Mutating a minibinder against a melon pectinesterase inhibitor domain

The target was a pectinesterase inhibitor domain-containing protein from Cucumis melo.

Target sequence: MAADSGNKDRINRICRQMEEFAFCSQTFHRSLKGGSADYIGLTGIANNQAYTKATSTFGYVEELLRSVSDPTLKNALIVCENAYKVVKDSFGEGIQSFAQRDYRGMLNAERIAPRAQASCTSIFSTTPPPKQNPLSQINREMRILIAMAIVSGSSIG

Starting binder sequence: MISFPEFAKELVKEAKEELKKRGVDLKDPTVPPVLEIIARNRYLEALYNEPTGGIDPDELFSKLLK

Structure prediction before any mutation:
Amino acid sequence: MAADSGNKDRINRICRQMEEFAFCSQTFHRSLKGGSADYIGLTGIANNQAYTKATSTFGYVEELLRSVSDPTLKNALIVCENAYKVVKDSFGEGIQSFAQRDYRGMLNAERIAPRAQASCTSIFSTTPPPKQNPLSQINREMRILIAMAIVSGSSIG
Amino acid sequence: MISFPEFAKELVKEAKEELKKRGVDLKDPTVPPVLEIIARNRYLEALYNEPTGGIDPDELFSKLLK
């Protein structure tokens, strides 16, 4: 079976801009399952991945908050709950605009997500920092998924 | 209808009330940076579209939580 070289080129063009090329590339290819996509299709994949990750992370943070006893970690998790609510809602609104082919409206809705997500990352570097960071890998992956959606969406047209 | 400084003060008040409901001691000196982040995230989500009068939101939230 001949691979779609245009599809591979578009994924590589996006993923070269990501903090982790391999995570980006694997995320797109896993979702395509050998199919092909233009920038609109890739944007749809990235939107859904970002929304799903933000929604599940929001729920995970709420679970952690139910049992946390350390005040410094509790405060960090409250920040992260607020941050991930913003990210989740931003991509929910962005997905609605995307479904209406309003790609400018999608990018406008999603533009606030990077800073909101970064606030969760940064609270773990404050003084004094929490003794544990249960979100370290999650935050890194979320940051990449957000960037994938915005860069893919900006490539449309 | 309300000015940006008035809106920012309401976001800080809401952040304080959220922390109180969760049992956070607002007198803890580690709390002001947490409040600043929560208020700023609520500002981002609200997408406030009134003119700020040239006021930098980040500077204002920092001042209110000093």

All structures and binding outcomes here were predicted from models of the complex, and none was measured.

The first mutant, N41T+L44A, ranked lower than the starting binder, which remained the parent sequence. On binder helix 2, N41 had hydrogen bonded to target S119, and L44 had rested against target I112, R115 and A116. Shorter side chains may have fallen short of these partners, but the mutant could not be placed reliably on the target.

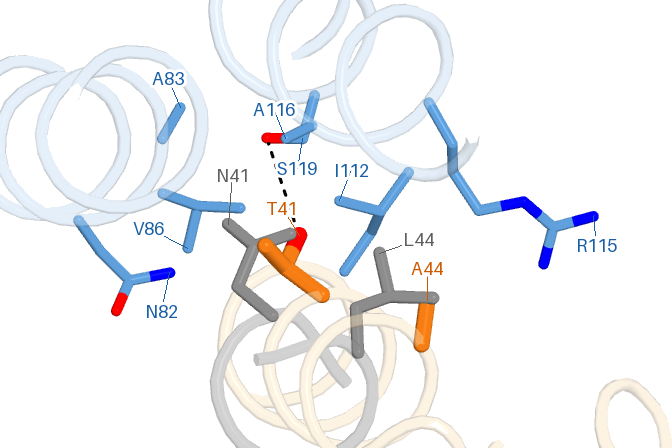
N41T+L44A near target I112, R115, A116 and S119, with old side chains gray, new ones orange and target residues blue. Only one of the repeated predictions is pictured each time, with dashes for its possible hydrogen bonds; some don't hold up in repeat predictions, and the text doesn't count them.

Predicted affinity decreased with I38Y. In helix 2, I38 had lain against target N82. The tyrosine version gave no dependable complex, perhaps because its ring needed more room than the site offered.

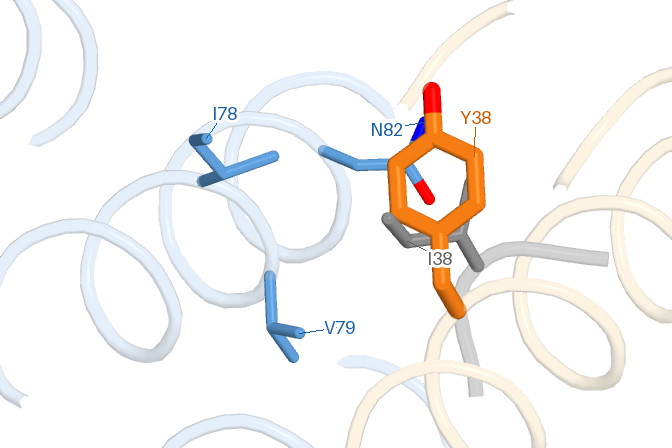
I38Y beside target I78, V79 and N82.

E18H+V24M ranked below the parent sequence. E18, in helix 1, had hydrogen bonded to target N82 despite the nearby negative charge of target E81, while the binder's loop residue V24 had grazed target N75 and I78. Histidine should have eased the repulsion, but the binding mode was uncertain and neither mutation could be singled out.

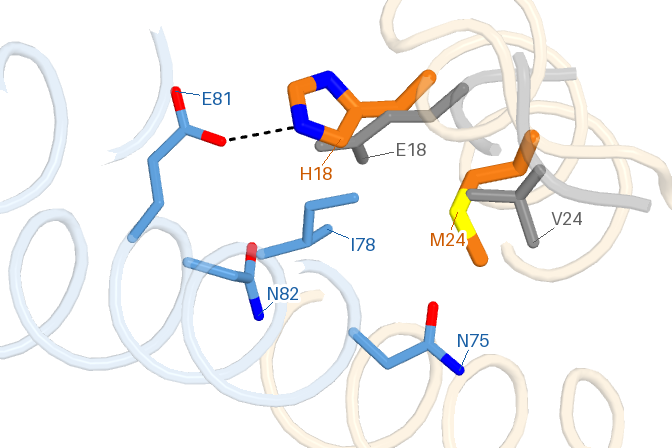
E18H+V24M with target N75, I78, E81 and N82.

V31A+D58N lowered predicted affinity. V31 in helix 2 had only brushed target N75, whereas D58 in helix 3 had formed a salt bridge with target R115. Removing that negative charge was a plausible cause, although the model was too uncertain to show it.

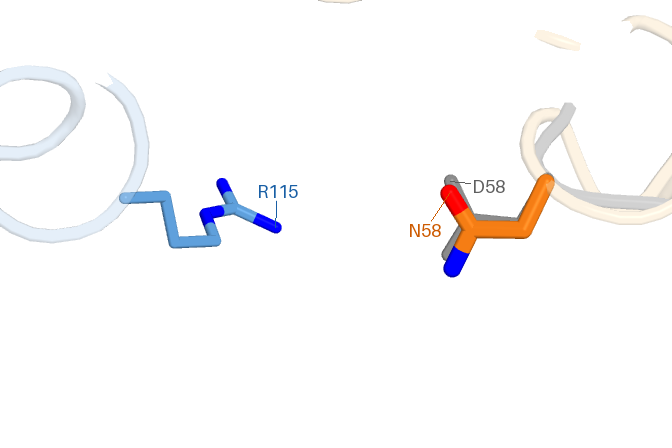
D58N opposite target R115.

P33I ranked higher and became the parent sequence. The helix 2 proline had made no lasting contact, and isoleucine just reached target I123. Binder T30 gained a hydrogen bond to target N75 and binder V34 settled against the same residue, while binder E18 lost its bond to target N82. Since the new direct contact was so light, replacing a rigid proline may have helped mainly by letting the helix sit differently.

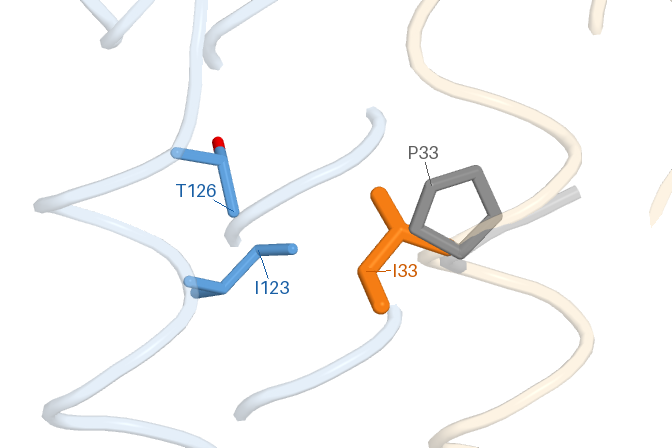
P33I near target I123 and T126.

With V24N+E45N, predicted affinity decreased. The binder's loop actually gained contact, as N24 leaned on target K74 and hydrogen bonded to target N75, and binder E18 regained its bond to target N82. In helix 2, N45 still touched target V86 and avoided repulsion from target D89, but lacked the salt bridge that E45 had made with target K85. That loss may have outweighed the gains.

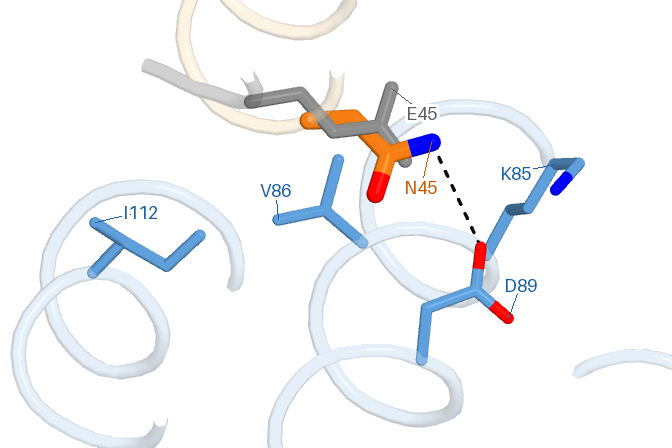
E45N among target K85, V86, D89 and I112.

R22F+E45F ranked far lower. In helix 1, R22 had made a backbone hydrogen bond with target K74, lain along target I78 and formed a salt bridge with target E81. Binder E45 had paired with target K85. Phenylalanine could supply neither charge, which may explain why no convincing complex emerged.

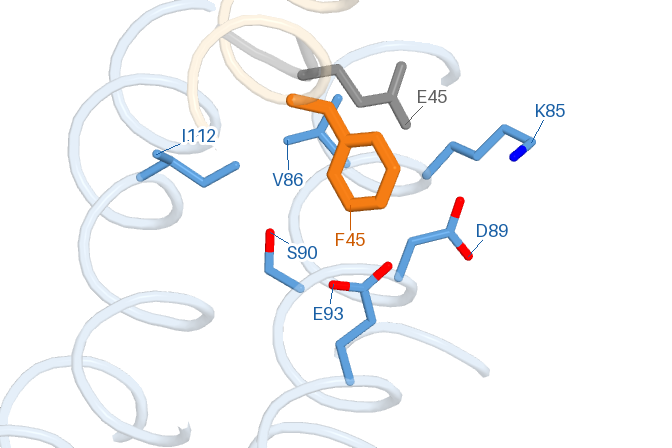
E45F with target K85, V86, D89 and their neighbors.

Predicted affinity fell sharply for R22L+R42H, and its position on the target was unresolved. Leucine offered a nonpolar surface but no charge to pair with target E81, while R42 in helix 2 had only skimmed target N82. The missing charge was a reasonable suspect, though the histidine could also have contributed.

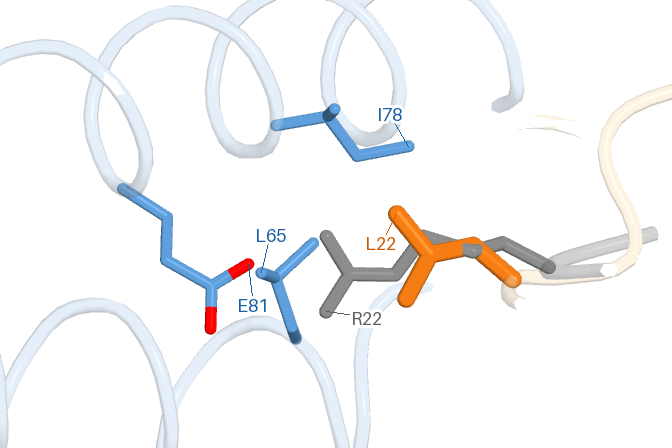
R22L near target L65, I78 and E81.

P32K+L44A increased predicted affinity, and both helix 2 mutations were carried forward. Neither residue at position 32 made steady contact with the target. A44 kept leucine's contact with target I112 but not with target R115, against which binder R40 now rested. Binder T30 and V34 lost their contacts with target N75. These shifts did not clearly explain the gain, but alanine was evidently acceptable here, hinting that N41T had been the liability in N41T+L44A.

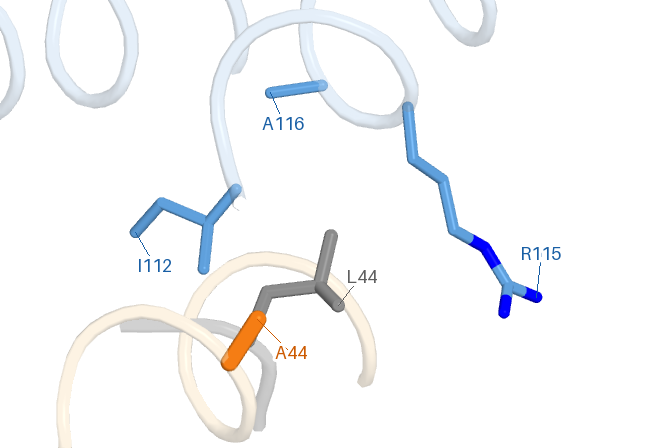
L44A beside target I112, R115 and A116.

I37L left the ranking essentially unchanged and was not kept. This helix 2 isoleucine had lightly touched target V79, N82, S119 and I123, and leucine fitted more closely against target V79, S119 and I123. Closer packing alone did not raise predicted affinity.

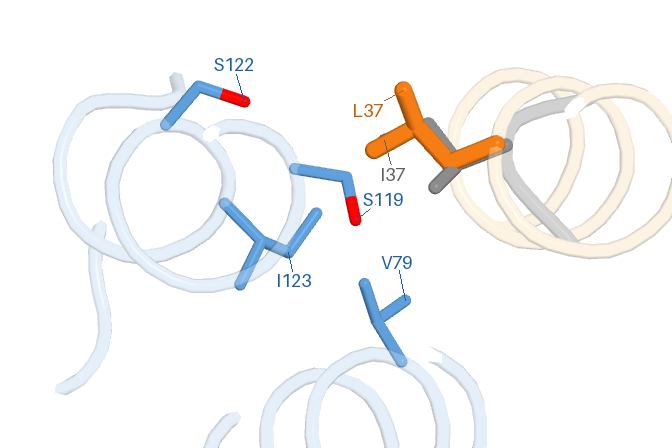
I37L with target V79, S119, S122 and I123.

R22K+R42N ranked higher and replaced the parent sequence. Lysine preserved arginine's contacts with target K74, I78 and E81, including the salt bridge. At binder position 42, asparagine turned a glancing contact with target N82 into a hydrogen bond, and binder E18 no longer sat close to the like charge of target E81. A short amide, able to both donate and accept hydrogen bonds, seemed a good match for the target's asparagine.

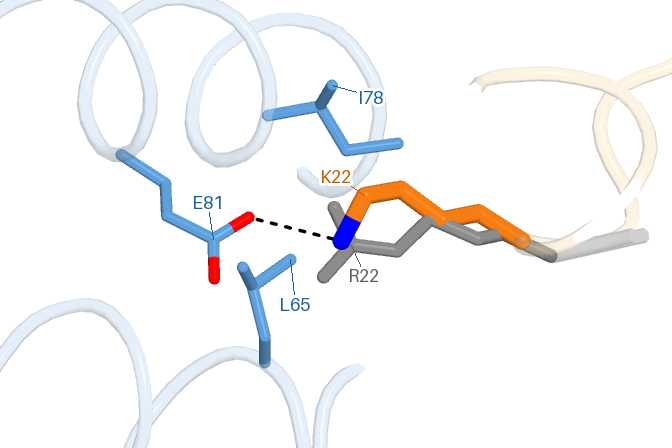
R22K near target L65, I78 and E81.

The reversion N42R caused a large decrease in predicted affinity. The hydrogen bond to target N82 gave way to arginine's marginal contact. Because nothing else was mutated, this comparison isolated the value of binder N42 and suggested that it had driven the preceding gain.

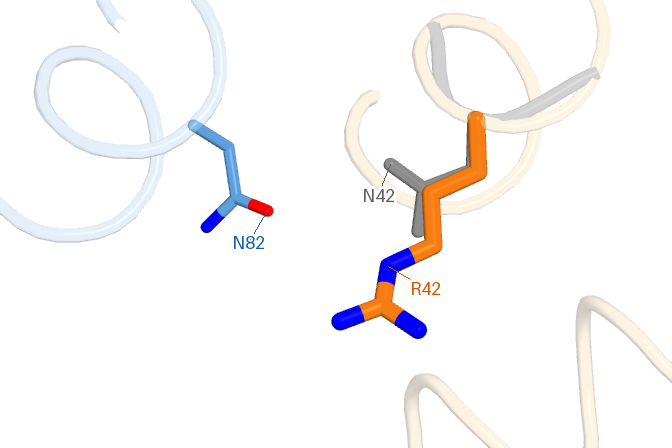
N42R opposite target N82.

I38R+A44I ranked far below the parent sequence and yielded no trustworthy arrangement. Binder I38 had sat against target N82, and binder A44 against target I112. Both replacements were larger and one was charged, so they may have crowded the binding face of helix 2.

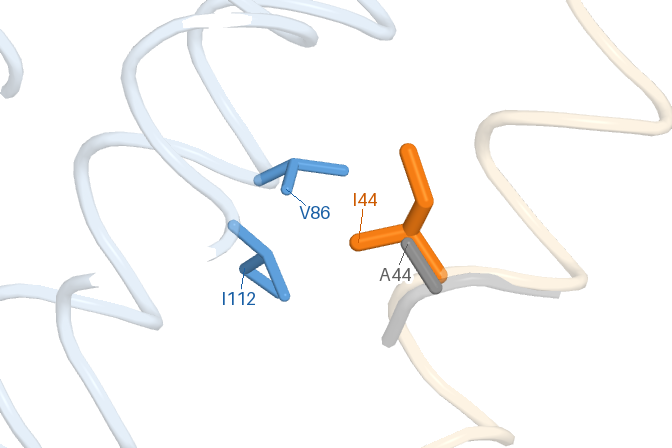
A44I laid onto the parent's pose, near target V86 and I112.

Predicted affinity dropped steeply with K22E+I38F, which could not be positioned with confidence. Glutamate put a negative charge where lysine had paired with target E81, presumably turning attraction into repulsion. Phenylalanine replaced the isoleucine next to target N82 and, like tyrosine and arginine before it, may have been too bulky.

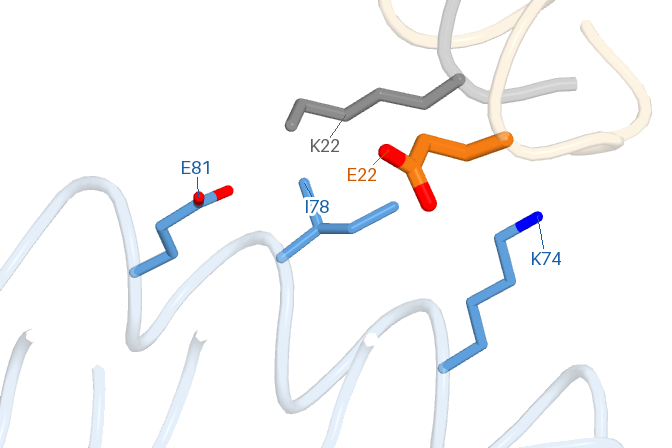
K22E laid onto the parent's pose, near target K74, I78 and E81.

V24L+N42S ranked much lower. In the binder's loop, leucine pressed against target K74 and I78, where valine had made only faint contacts. Serine at position 42, however, scarcely reached target N82 and lost the hydrogen bond. Binder R40 also stopped packing against target R115, and binder E18 again approached target E81. As with N42R, the missing bond offered a likely explanation.

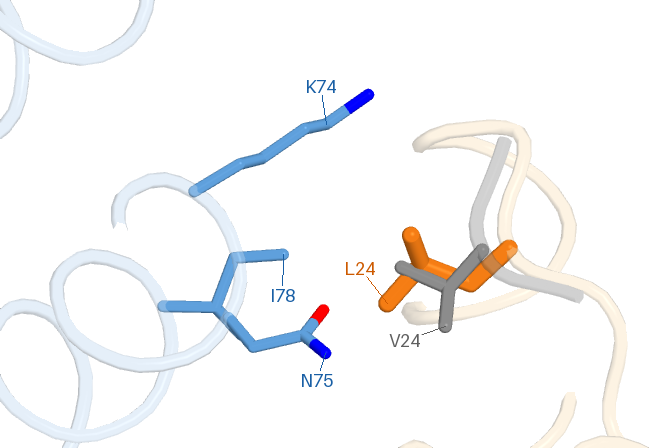
V24L beside target K74, N75 and I78.

G23Y+V31Y decreased predicted affinity. Y23 in the binder's loop touched target K74 as lightly as glycine had, and Y31 in helix 2 lost valine's slight contact with target N75. Binder D28 and T30 gained hydrogen bonds to target N75, so the contacts did not readily account for the decrease.

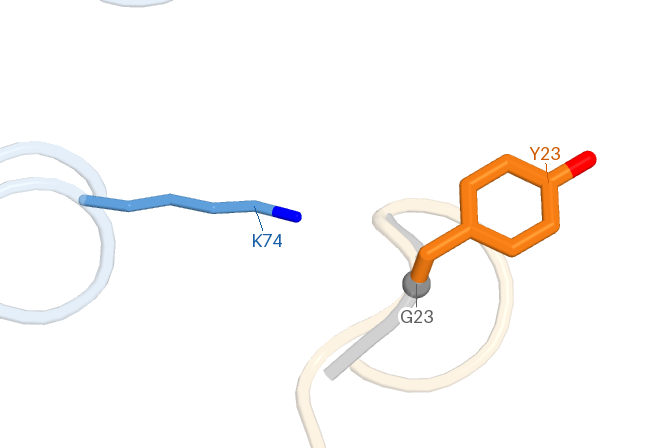
G23Y next to target K74.

K22R+L47G ranked higher, and both mutations were kept. Arginine made the same contacts as lysine with target K74, I78 and E81. At binder loop position 47, leucine had touched target I112 in the starting complex but no longer did so steadily, and neither did glycine. The contacts left this gain unexplained, and it could not be assigned to either mutation.

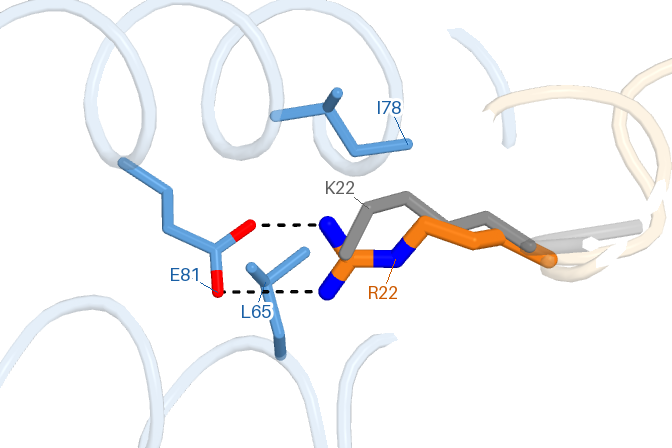
K22R near target L65, I78 and E81.

That mutant was the best overall. It carried P32K+P33I+R42N+L44A+L47G, ranked far higher than the starting binder and had a confidently predicted interface.

Final binder sequence: MISFPEFAKELVKEAKEELKKRGVDLKDPTVKIVLEIIARNNYAEAGYNEPTGGIDPDELFSKLLK

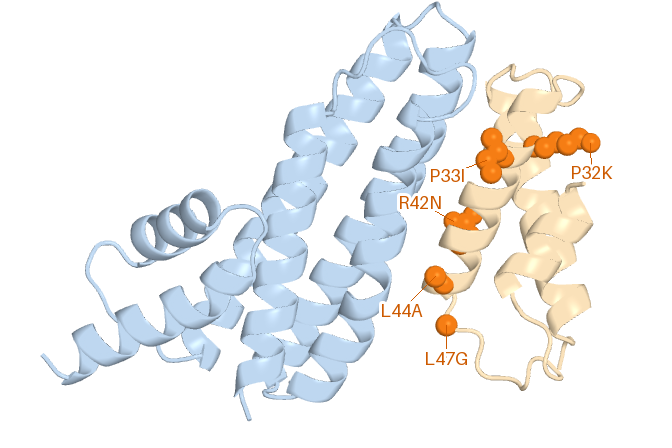
The final complex, with the target pale blue, the binder pale orange and side chains that differ from the start shown as orange spheres.

The predictions favored a binder that laid helix 2 along the target's helices with aliphatic side chains of modest size: V34 and I37 against target V79, I38 against target N82, and a small A44 against target I112. Short amides supplied hydrogen bonds, from binder N41 to target N82 and S119 and from binder N42 to target N82, with N42 the most directly supported. Isoleucine was preferred to proline at binder position 33.

Around this core, binder L19 and R22 covered target I78, and complementary charges formed salt bridges. The models favored arginine or lysine at binder position 22 for target E81, and acidic residues at binder positions 45 and 58 for target K85 and R115, respectively, although these charges were only ever changed alongside another mutation. The predictions disfavored mutants that removed or reversed those charges, put a bulky residue at position 38, or replaced the asparagines at 41 and 42. Extra contact from the binder's loop at position 24 did not make up for such losses.